Designing a minibinder against a hemerythrin-like domain-containing protein from Sphingomonadaceae

The target is a hemerythrin-like domain-containing protein from Sphingomonadaceae, and the sequence used here may be only one domain of it. The binder is a minibinder of 75 residues. Both the structures and the effects described below are computer predictions, scored at the binding interface, and none of them has been measured in a laboratory.

Target sequence: MASTTKSKAAAHQARRTSTPKPGTRRKAVAAEPIADTGASAAATAEDPVSPSASFDRSNVFKIAGAAALGVVAGLAANFGRKLAVQAPTVLAGGWRDALAAEHKAVLRLFELIEATDDSQTARRSVLLTQIKHALGKHAFQEENVIYPALRDHGEGTEAERLVSDHGEVKHALFELERMPRQGEAFIARLRALRSSLEVHMRAEEEDLFPLLDARLDEAASRELTSRMNKEGLKLA

Starting design: EKSIEELKKEVLEKVKSTNFDDEDILYDFTFYLLKAYFKVMEQVDPDDGKKKIEVFAFFAAIYTIAQLRYAASQQ

Folding the sequences together gives this model.
Amino acid sequence: MASTTKSKAAAHQARRTSTPKPGTRRKAVAAEPIADTGASAAATAEDPVSPSASFDRSNVFKIAGAAALGVVAGLAANFGRKLAVQAPTVLAGGWRDALAAEHKAVLRLFELIEATDDSQTARRSVLLTQIKHALGKHAFQEENVIYPALRDHGEGTEAERLVSDHGEVKHALFELERMPRQGEAFIARLRALRSSLEVHMRAEEEDLFPLLDARLDEAASRELTSRMNKEGLKLA
Amino acid sequence: EKSIEELKKEVLEKVKSTNFDDEDILYDFTFYLLKAYFKVMEQVDPDDGKKKIEVFAFFAAIYTIAQLRYAASQQ
């Protein structure tokens, strides 16, 4: 008698691991970090084509003929964003001083978000977005340009450790993005991330970056700065 | 020490003399442009909002020209 082989496989797989939507990833109020540095950019971007005709009529006509005003306004806003994000880098002049200035700018964002209270959830979301953008651009420069240079100048083990630290930072940011913006847990997690970042940044600024800098002649230092700045502009 | 008008003239000559057919050239020019912007702004009275807007508009226009010429070169 053979009819007993019907086992139900059907009950087995209700394990819907439908990826839980772990956080409410609500659209933060998306604000540029510092609108002030191009604070009037929107107004000037709306009239970008005044009198360049005397400069080069063919180029002026191509710009006017190719563009809806939306394209030109978008490019002007893009310029304003690059100014805001790259100001510390541009003003510092060299790769080592630029990275130190970027560290200070990021830590200032942590000071601002840690000073908020639970009624300021929209501000917390904006500041977290600014922190993520600043850290992402900063880490991209280091991972693609500076840490390979550390490795190539004899500090491969330390370069690997610094990359590993960045993985932990990225994981922390992923966790923070999914957390409710109110409550002690959010701020406590931010403080923990800031503390580990400060240790990482101190090792760079006090030990490893001076060591790399001492191993570069002036031409190599300028080339490293140029390569770092190009990588930063890709994500700014 | 160069005046604002001398710096703007240099920027105009640079954009005219640059062939934007390579992405690295475009990035190098963009960083140059950001540096030139901050040099000009050092000479602008911080309370002169009208001048700040004019400087931004000039540099944003140059940035736009470079971007559009690069895009056209990639067709």

The starting design meets the target with its second and third helices, while its first helix makes no lasting contact. On helix 2, binder residues F31, L34 and F38 reach a greasy stretch of the target that includes L83, V90 and L91. Y27 and T30 sit near target L233, and binder D28 forms a salt bridge with target K230. On helix 3, binder F56 and F59 meet target F79, A60 lies against A76, and Y63 touches several residues and hydrogen-bonds to N78. Binder T64, Q67 and L68 all rest on target L75. The surface is therefore mostly hydrophobic, with positive charge close by from K82, K230 and K234. Each mutant below is compared with the current lead, which at the outset is this starting design.

The first mutant carried two substitutions on helix 3, F59I and I65V. By the score it was level with the current lead, which stayed in place. Binder F59 had been resting on target F79, and I59 did the same after a shift in the pose. Residue 65 had no lasting target contact before or after. A likely reading is that a branched greasy side chain can stand in for an aromatic one against F79, at least alongside I65V.

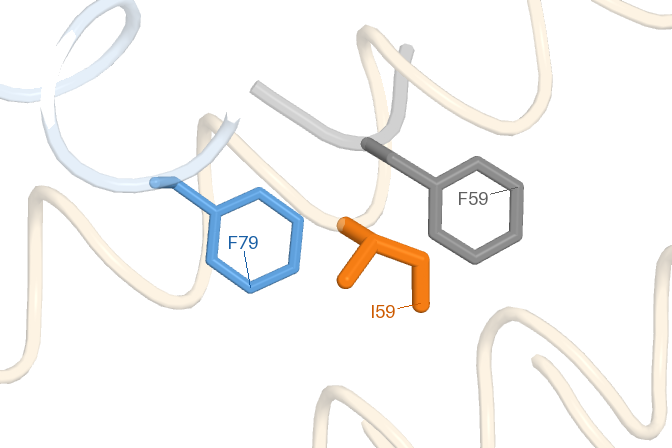
Close-up of F59I, with target residue F79 drawn. Each close-up shows one of several predicted models, with close polar atoms joined by dashes; the text follows the consensus of the predictions, so the two can differ.

The next mutant had one substitution, E42A, on helix 2. It was predicted to leave binding essentially unchanged, so the lead was kept. Neither the glutamate nor the alanine that replaced it made a lasting contact with the target. Removing a charge that touches nothing would be expected to matter little here.

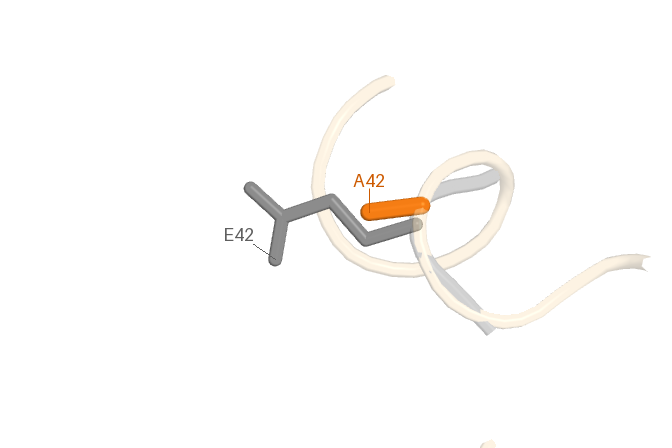
Close-up of E42A, where no target residue is close enough to be drawn.

F59K followed, again a single substitution. It was far inferior by the score and was not carried forward. In the lead, binder F59 lay against target F79. With lysine there, the model no longer placed the binder reliably, so its new contacts cannot be read. The probable reason is that a charged side chain is a poor partner for a greasy aromatic surface.

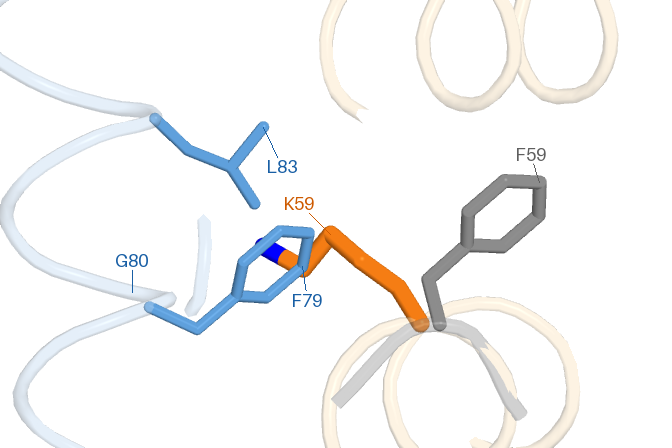
Close-up of F59K, with target residues F79, G80 and L83 drawn.

Another mutant combined V15L on helix 1 with Y27K and L33M on helix 2. Predicted binding was greatly diminished, and the lead did not change. V15 had made no lasting contact, Y27 had covered target L233 and K234, and L33 had touched F79. The binding pose was too uncertain to show what replaced those contacts. Y27K is a plausible contributor, since it brings a positive charge towards the target's own lysines, but the three substitutions were never separated.

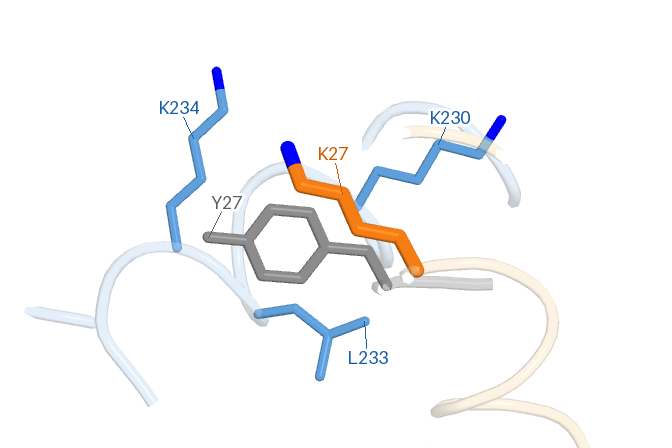
Close-up of Y27K, with target residues K230, L233 and K234 drawn.

F31M and L33R, both on helix 2, were then made together. This mutant was also much inferior to the current lead, which remained the starting design. Binder F31 had spanned target V90, N229 and L233, while L33 had sat on F79. No trustworthy arrangement emerged for the new side chains. Arginine's charge beside hydrophobic F79 may be to blame, though the loss of the F31 ring could have contributed, and the pair cannot be untangled.

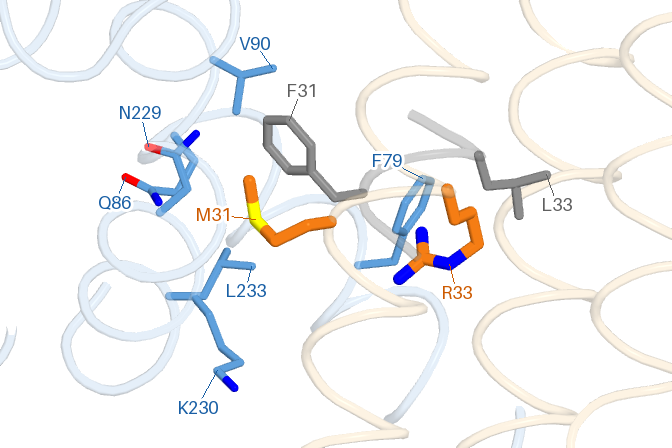
Close-up of F31M and L33R, with target residues F79, Q86, V90, N229, K230 and L233 drawn.

Three substitutions came next: Y37F on helix 2, with L68W and R69N on helix 3. The mutant scored about the same as the lead and did not replace it. F37 kept the contact with target L83 that Y37 had made, W68 gave up L68's contact with L75, and residue 69 touched nothing lasting in either version. The pose moved, and binder L34 picked up target K82. One inference is that the hydroxyl of Y37 matters little, as its contact with L83 survived without it.

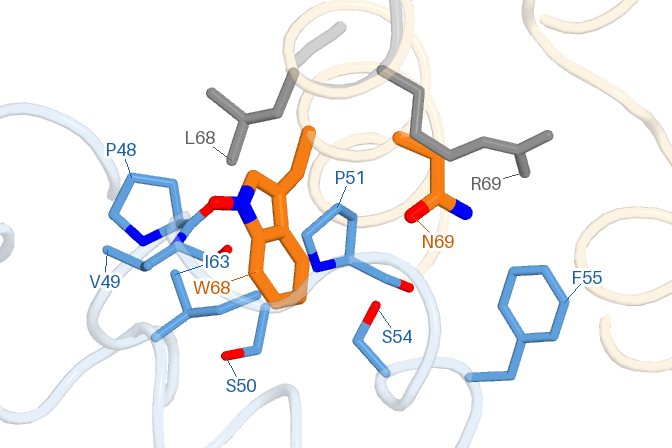
Close-up of L68W and R69N, with target residues P48, V49, S50, P51, S54, F55 and I63 drawn.

L12F on helix 1 was paired with A60S on helix 3. Again there was no real difference by the score, and the lead held. Position 12 had no lasting target contact with either residue. At position 60, serine kept alanine's contact with target A76, although the pose shifted. Serine is only slightly larger than alanine, which may be why the change was tolerated.

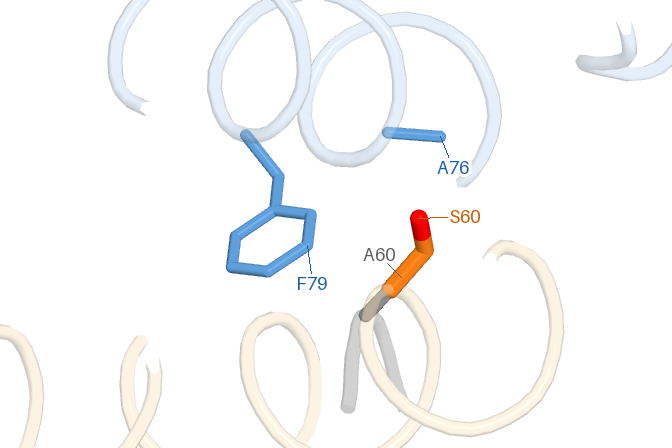
Close-up of A60S, with target residues A76 and F79 drawn.

N19K in a loop, T30I on helix 2 and A60V on helix 3 were combined in the next mutant. It was superior by the score and became the current lead, carrying all three substitutions. Residue 19 had no lasting target contact before or after. I30 stayed on target L233, where T30 had been, and V60 stayed on A76. The pose shifted: binder L34 gained K82 and F56 gained A76, while L68 lost L75. Isoleucine is greasier than threonine and so should suit L233 better, but this mutant alone cannot say which substitution earned the gain.

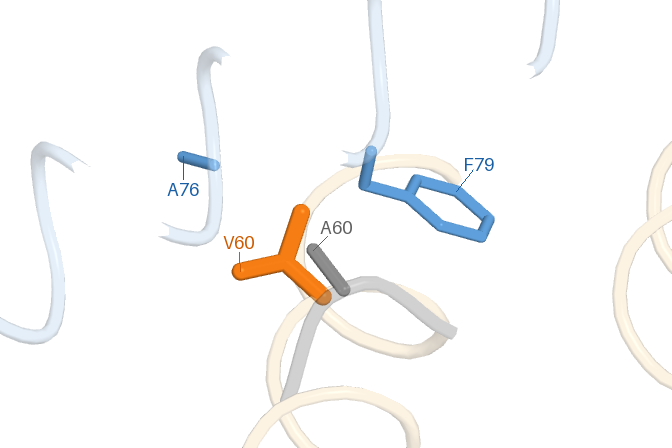
Close-up of A60V, with target residues A76 and F79 drawn.

V60A, tested on that new lead, returned position 60 to alanine. Predicted binding was about equal, so the lead kept its valine. Alanine still touched target A76. Binder L68 regained L75, while L34 lost K82 and F56 lost A76. Since valine could be removed at no clear cost, the previous gain probably came mainly from T30I, N19K or both.

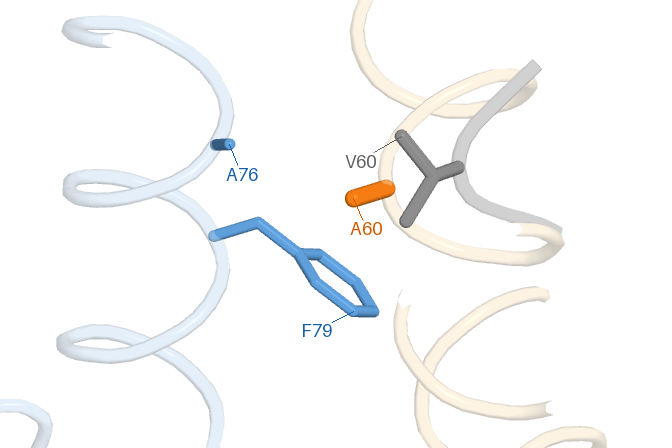
Close-up of V60A, with target residues A76 and F79 drawn.

The single substitution F31Y, on helix 2, was then made. It was predicted to boost binding, and the mutant became the current lead. Y31 kept all of F31's contacts, with target V90, N229 and L233, and added S226. In exchange, binder L34 lost K82 and V90, and K35 lost V90. The wider contact at position 31 is a possible reason for the gain, apparently outweighing what its neighbors gave up.

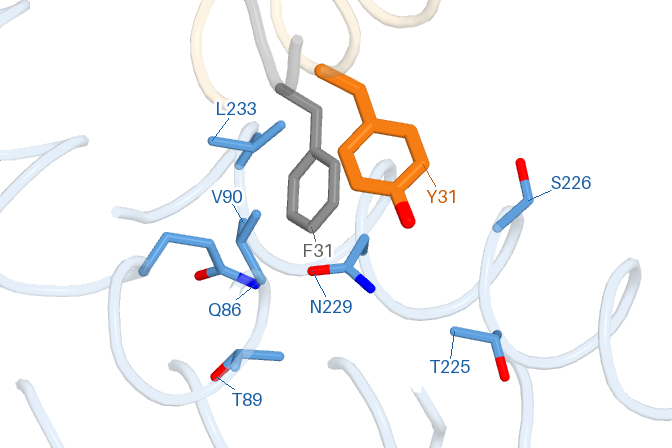
Close-up of F31Y, with target residues Q86, T89, V90, T225, S226, N229 and L233 drawn.

I30S on helix 2 and F56Y on helix 3 were made together. By the score, this mutant was far inferior, and the lead was retained. S30 kept only a faint touch on target L233, where I30 had made a fuller contact. Y56 held on to F79, G80 and L83, and its side chain added hydrogen bonds to the backbone of A76 and G80. Elsewhere, binder Y31 gained a hydrogen bond to N229 but lost S226, L34 gained Q86, and Y63 lost K82. The weakened greasy contact at position 30 is the likelier cause, but no mutant tested F56Y alone.

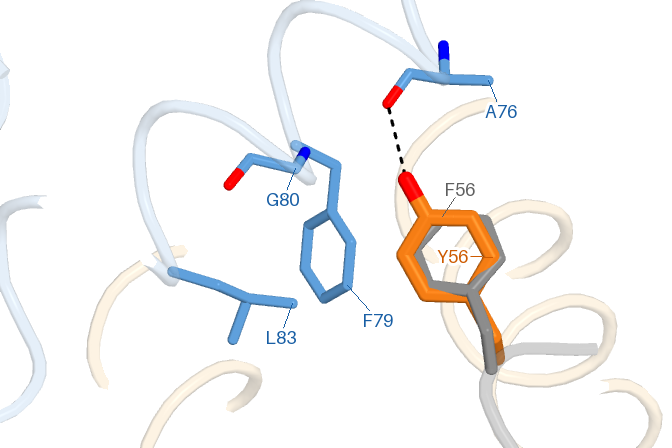
Close-up of F56Y, with target residues A76, F79, G80 and L83 drawn.

L34M was a single substitution in the middle of helix 2. The score barely distinguished it from the current lead, which was kept. L34 had touched target F79 and L83. M34 kept L83, left F79, and reached K82, Q86 and L233. Both side chains are hydrophobic and similar in size, which may explain why one set of contacts could replace the other.

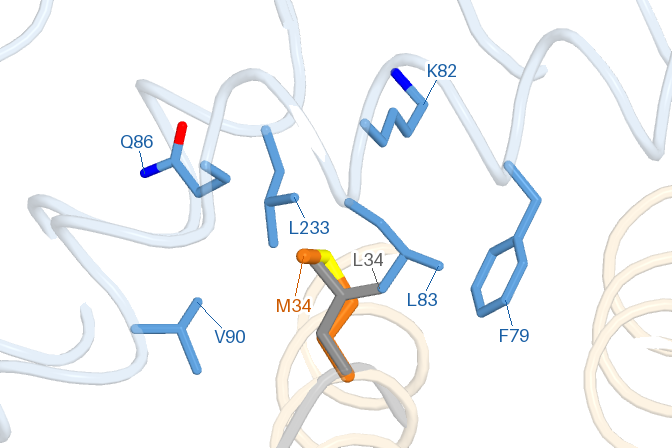
Close-up of L34M, with target residues F79, K82, L83, Q86, V90 and L233 drawn.

Another triple mutant held Y27Q and Y37V on helix 2 and F56S on helix 3. It was predicted to diminish binding severely and was set aside. In the lead, Y27 covered target K230, L233 and K234, Y37 touched L83, and F56 met F79, G80 and L83. The prediction could not settle on a dependable pose for the replacements. Three aromatic rings were removed at once, so a loss of hydrophobic surface is a reasonable explanation, but the share due to each position is unknown.

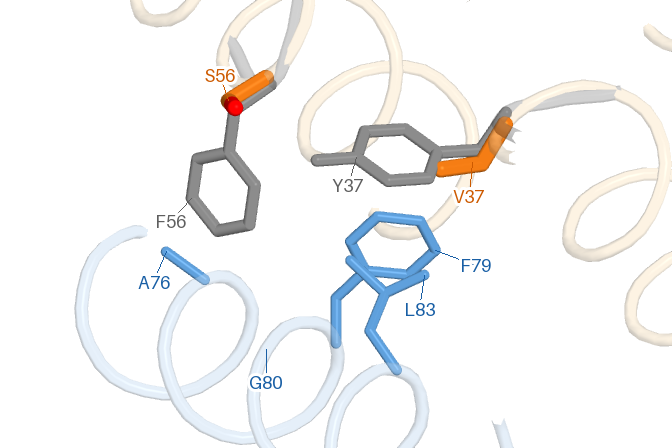
Close-up of F56S and Y37V, with target residues A76, F79, G80 and L83 drawn.

Y31L was tried by itself. This mutant matched the lead by the score, and Y31 stayed. Leucine touched the same four target residues as tyrosine: V90, S226, N229 and L233. The pose shifted, with binder K35 gaining V90 and F38 losing it. It seems that neither the ring nor the hydroxyl is essential at position 31, provided a sizeable greasy side chain covers this patch.

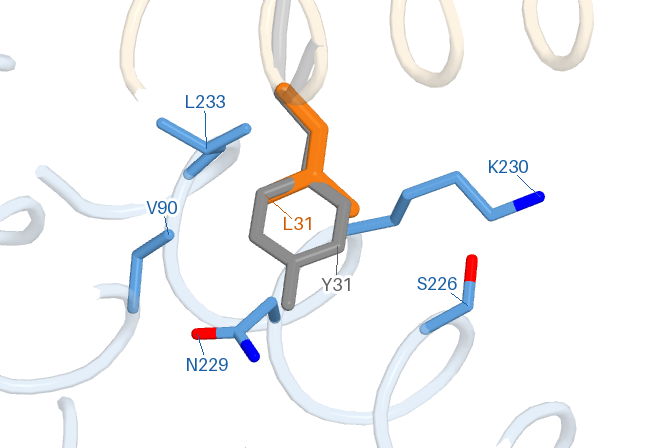
Close-up of Y31L, with target residues V90, S226, N229, K230 and L233 drawn.

The last mutant joined L34I on helix 2 with V60A on helix 3. It was superior by the score and replaced the current lead. I34 kept target L83, gave up F79 and gained V90 and L233. A60 stayed on A76, and binder L68 regained L75, while F38 lost V90. V60A had made no clear difference on an earlier lead, which hints that L34I supplied most of the gain, but L34I was never tested alone.

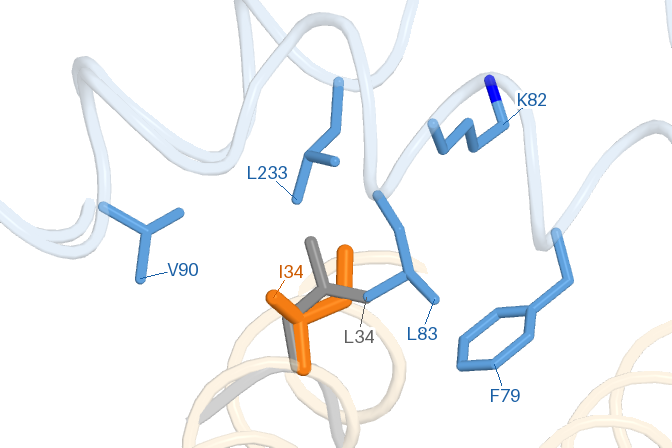
Close-up of L34I, with target residues F79, K82, L83, V90 and L233 drawn.

That last mutant is the best design overall. It differs from the starting design by N19K, T30I, F31Y and L34I, with position 60 back to its original alanine, and its predicted binding is far better than the starting design's.

Final design: EKSIEELKKEVLEKVKSTKFDDEDILYDFIYYLIKAYFKVMEQVDPDDGKKKIEVFAFFAAIYTIAQLRYAASQQ

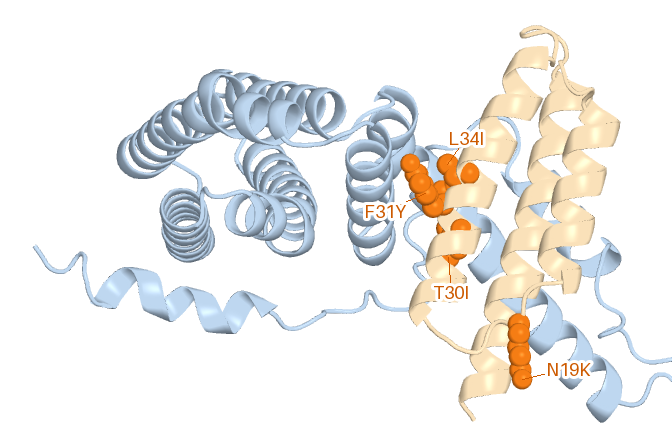
The whole final complex, with the target in pale blue, the binder in pale orange, and the side chains that differ from the starting design as orange spheres.

What this target seems to want, according to the predictions, is a two-helix face that is mostly greasy, with negative charge near K230. On helix 2, position 30 favors a hydrophobic side chain against target L233: isoleucine arrived with a gain and serine with a large loss, though both had company. Position 31 favors a large side chain spanning V90, S226, N229 and L233, with tyrosine and leucine about equal. Position 34 accepts leucine or methionine, and isoleucine may be better still. Y27 lies over K230, L233 and K234, and both mutants that replaced it fared badly, but always with other changes. In the final model, binder D24 and D28 form salt bridges with K230. Neither was ever varied, so keeping them is sensible rather than proven.

On helix 3, position 59 needs a hydrophobic residue against F79, and F59K, tested alone, is the clearest warning against placing charge there. L33R points the same way, less certainly. F56 covers F79, G80 and L83 and is best kept aromatic until its replacements are tested singly. Position 60 tolerates small side chains beside A76, and Y63, with its hydrogen bond to N78, was never challenged. The predictions therefore favor preserving the greasy core, avoiding charged or small polar residues within it, and expecting little from changes at positions that do not touch the target.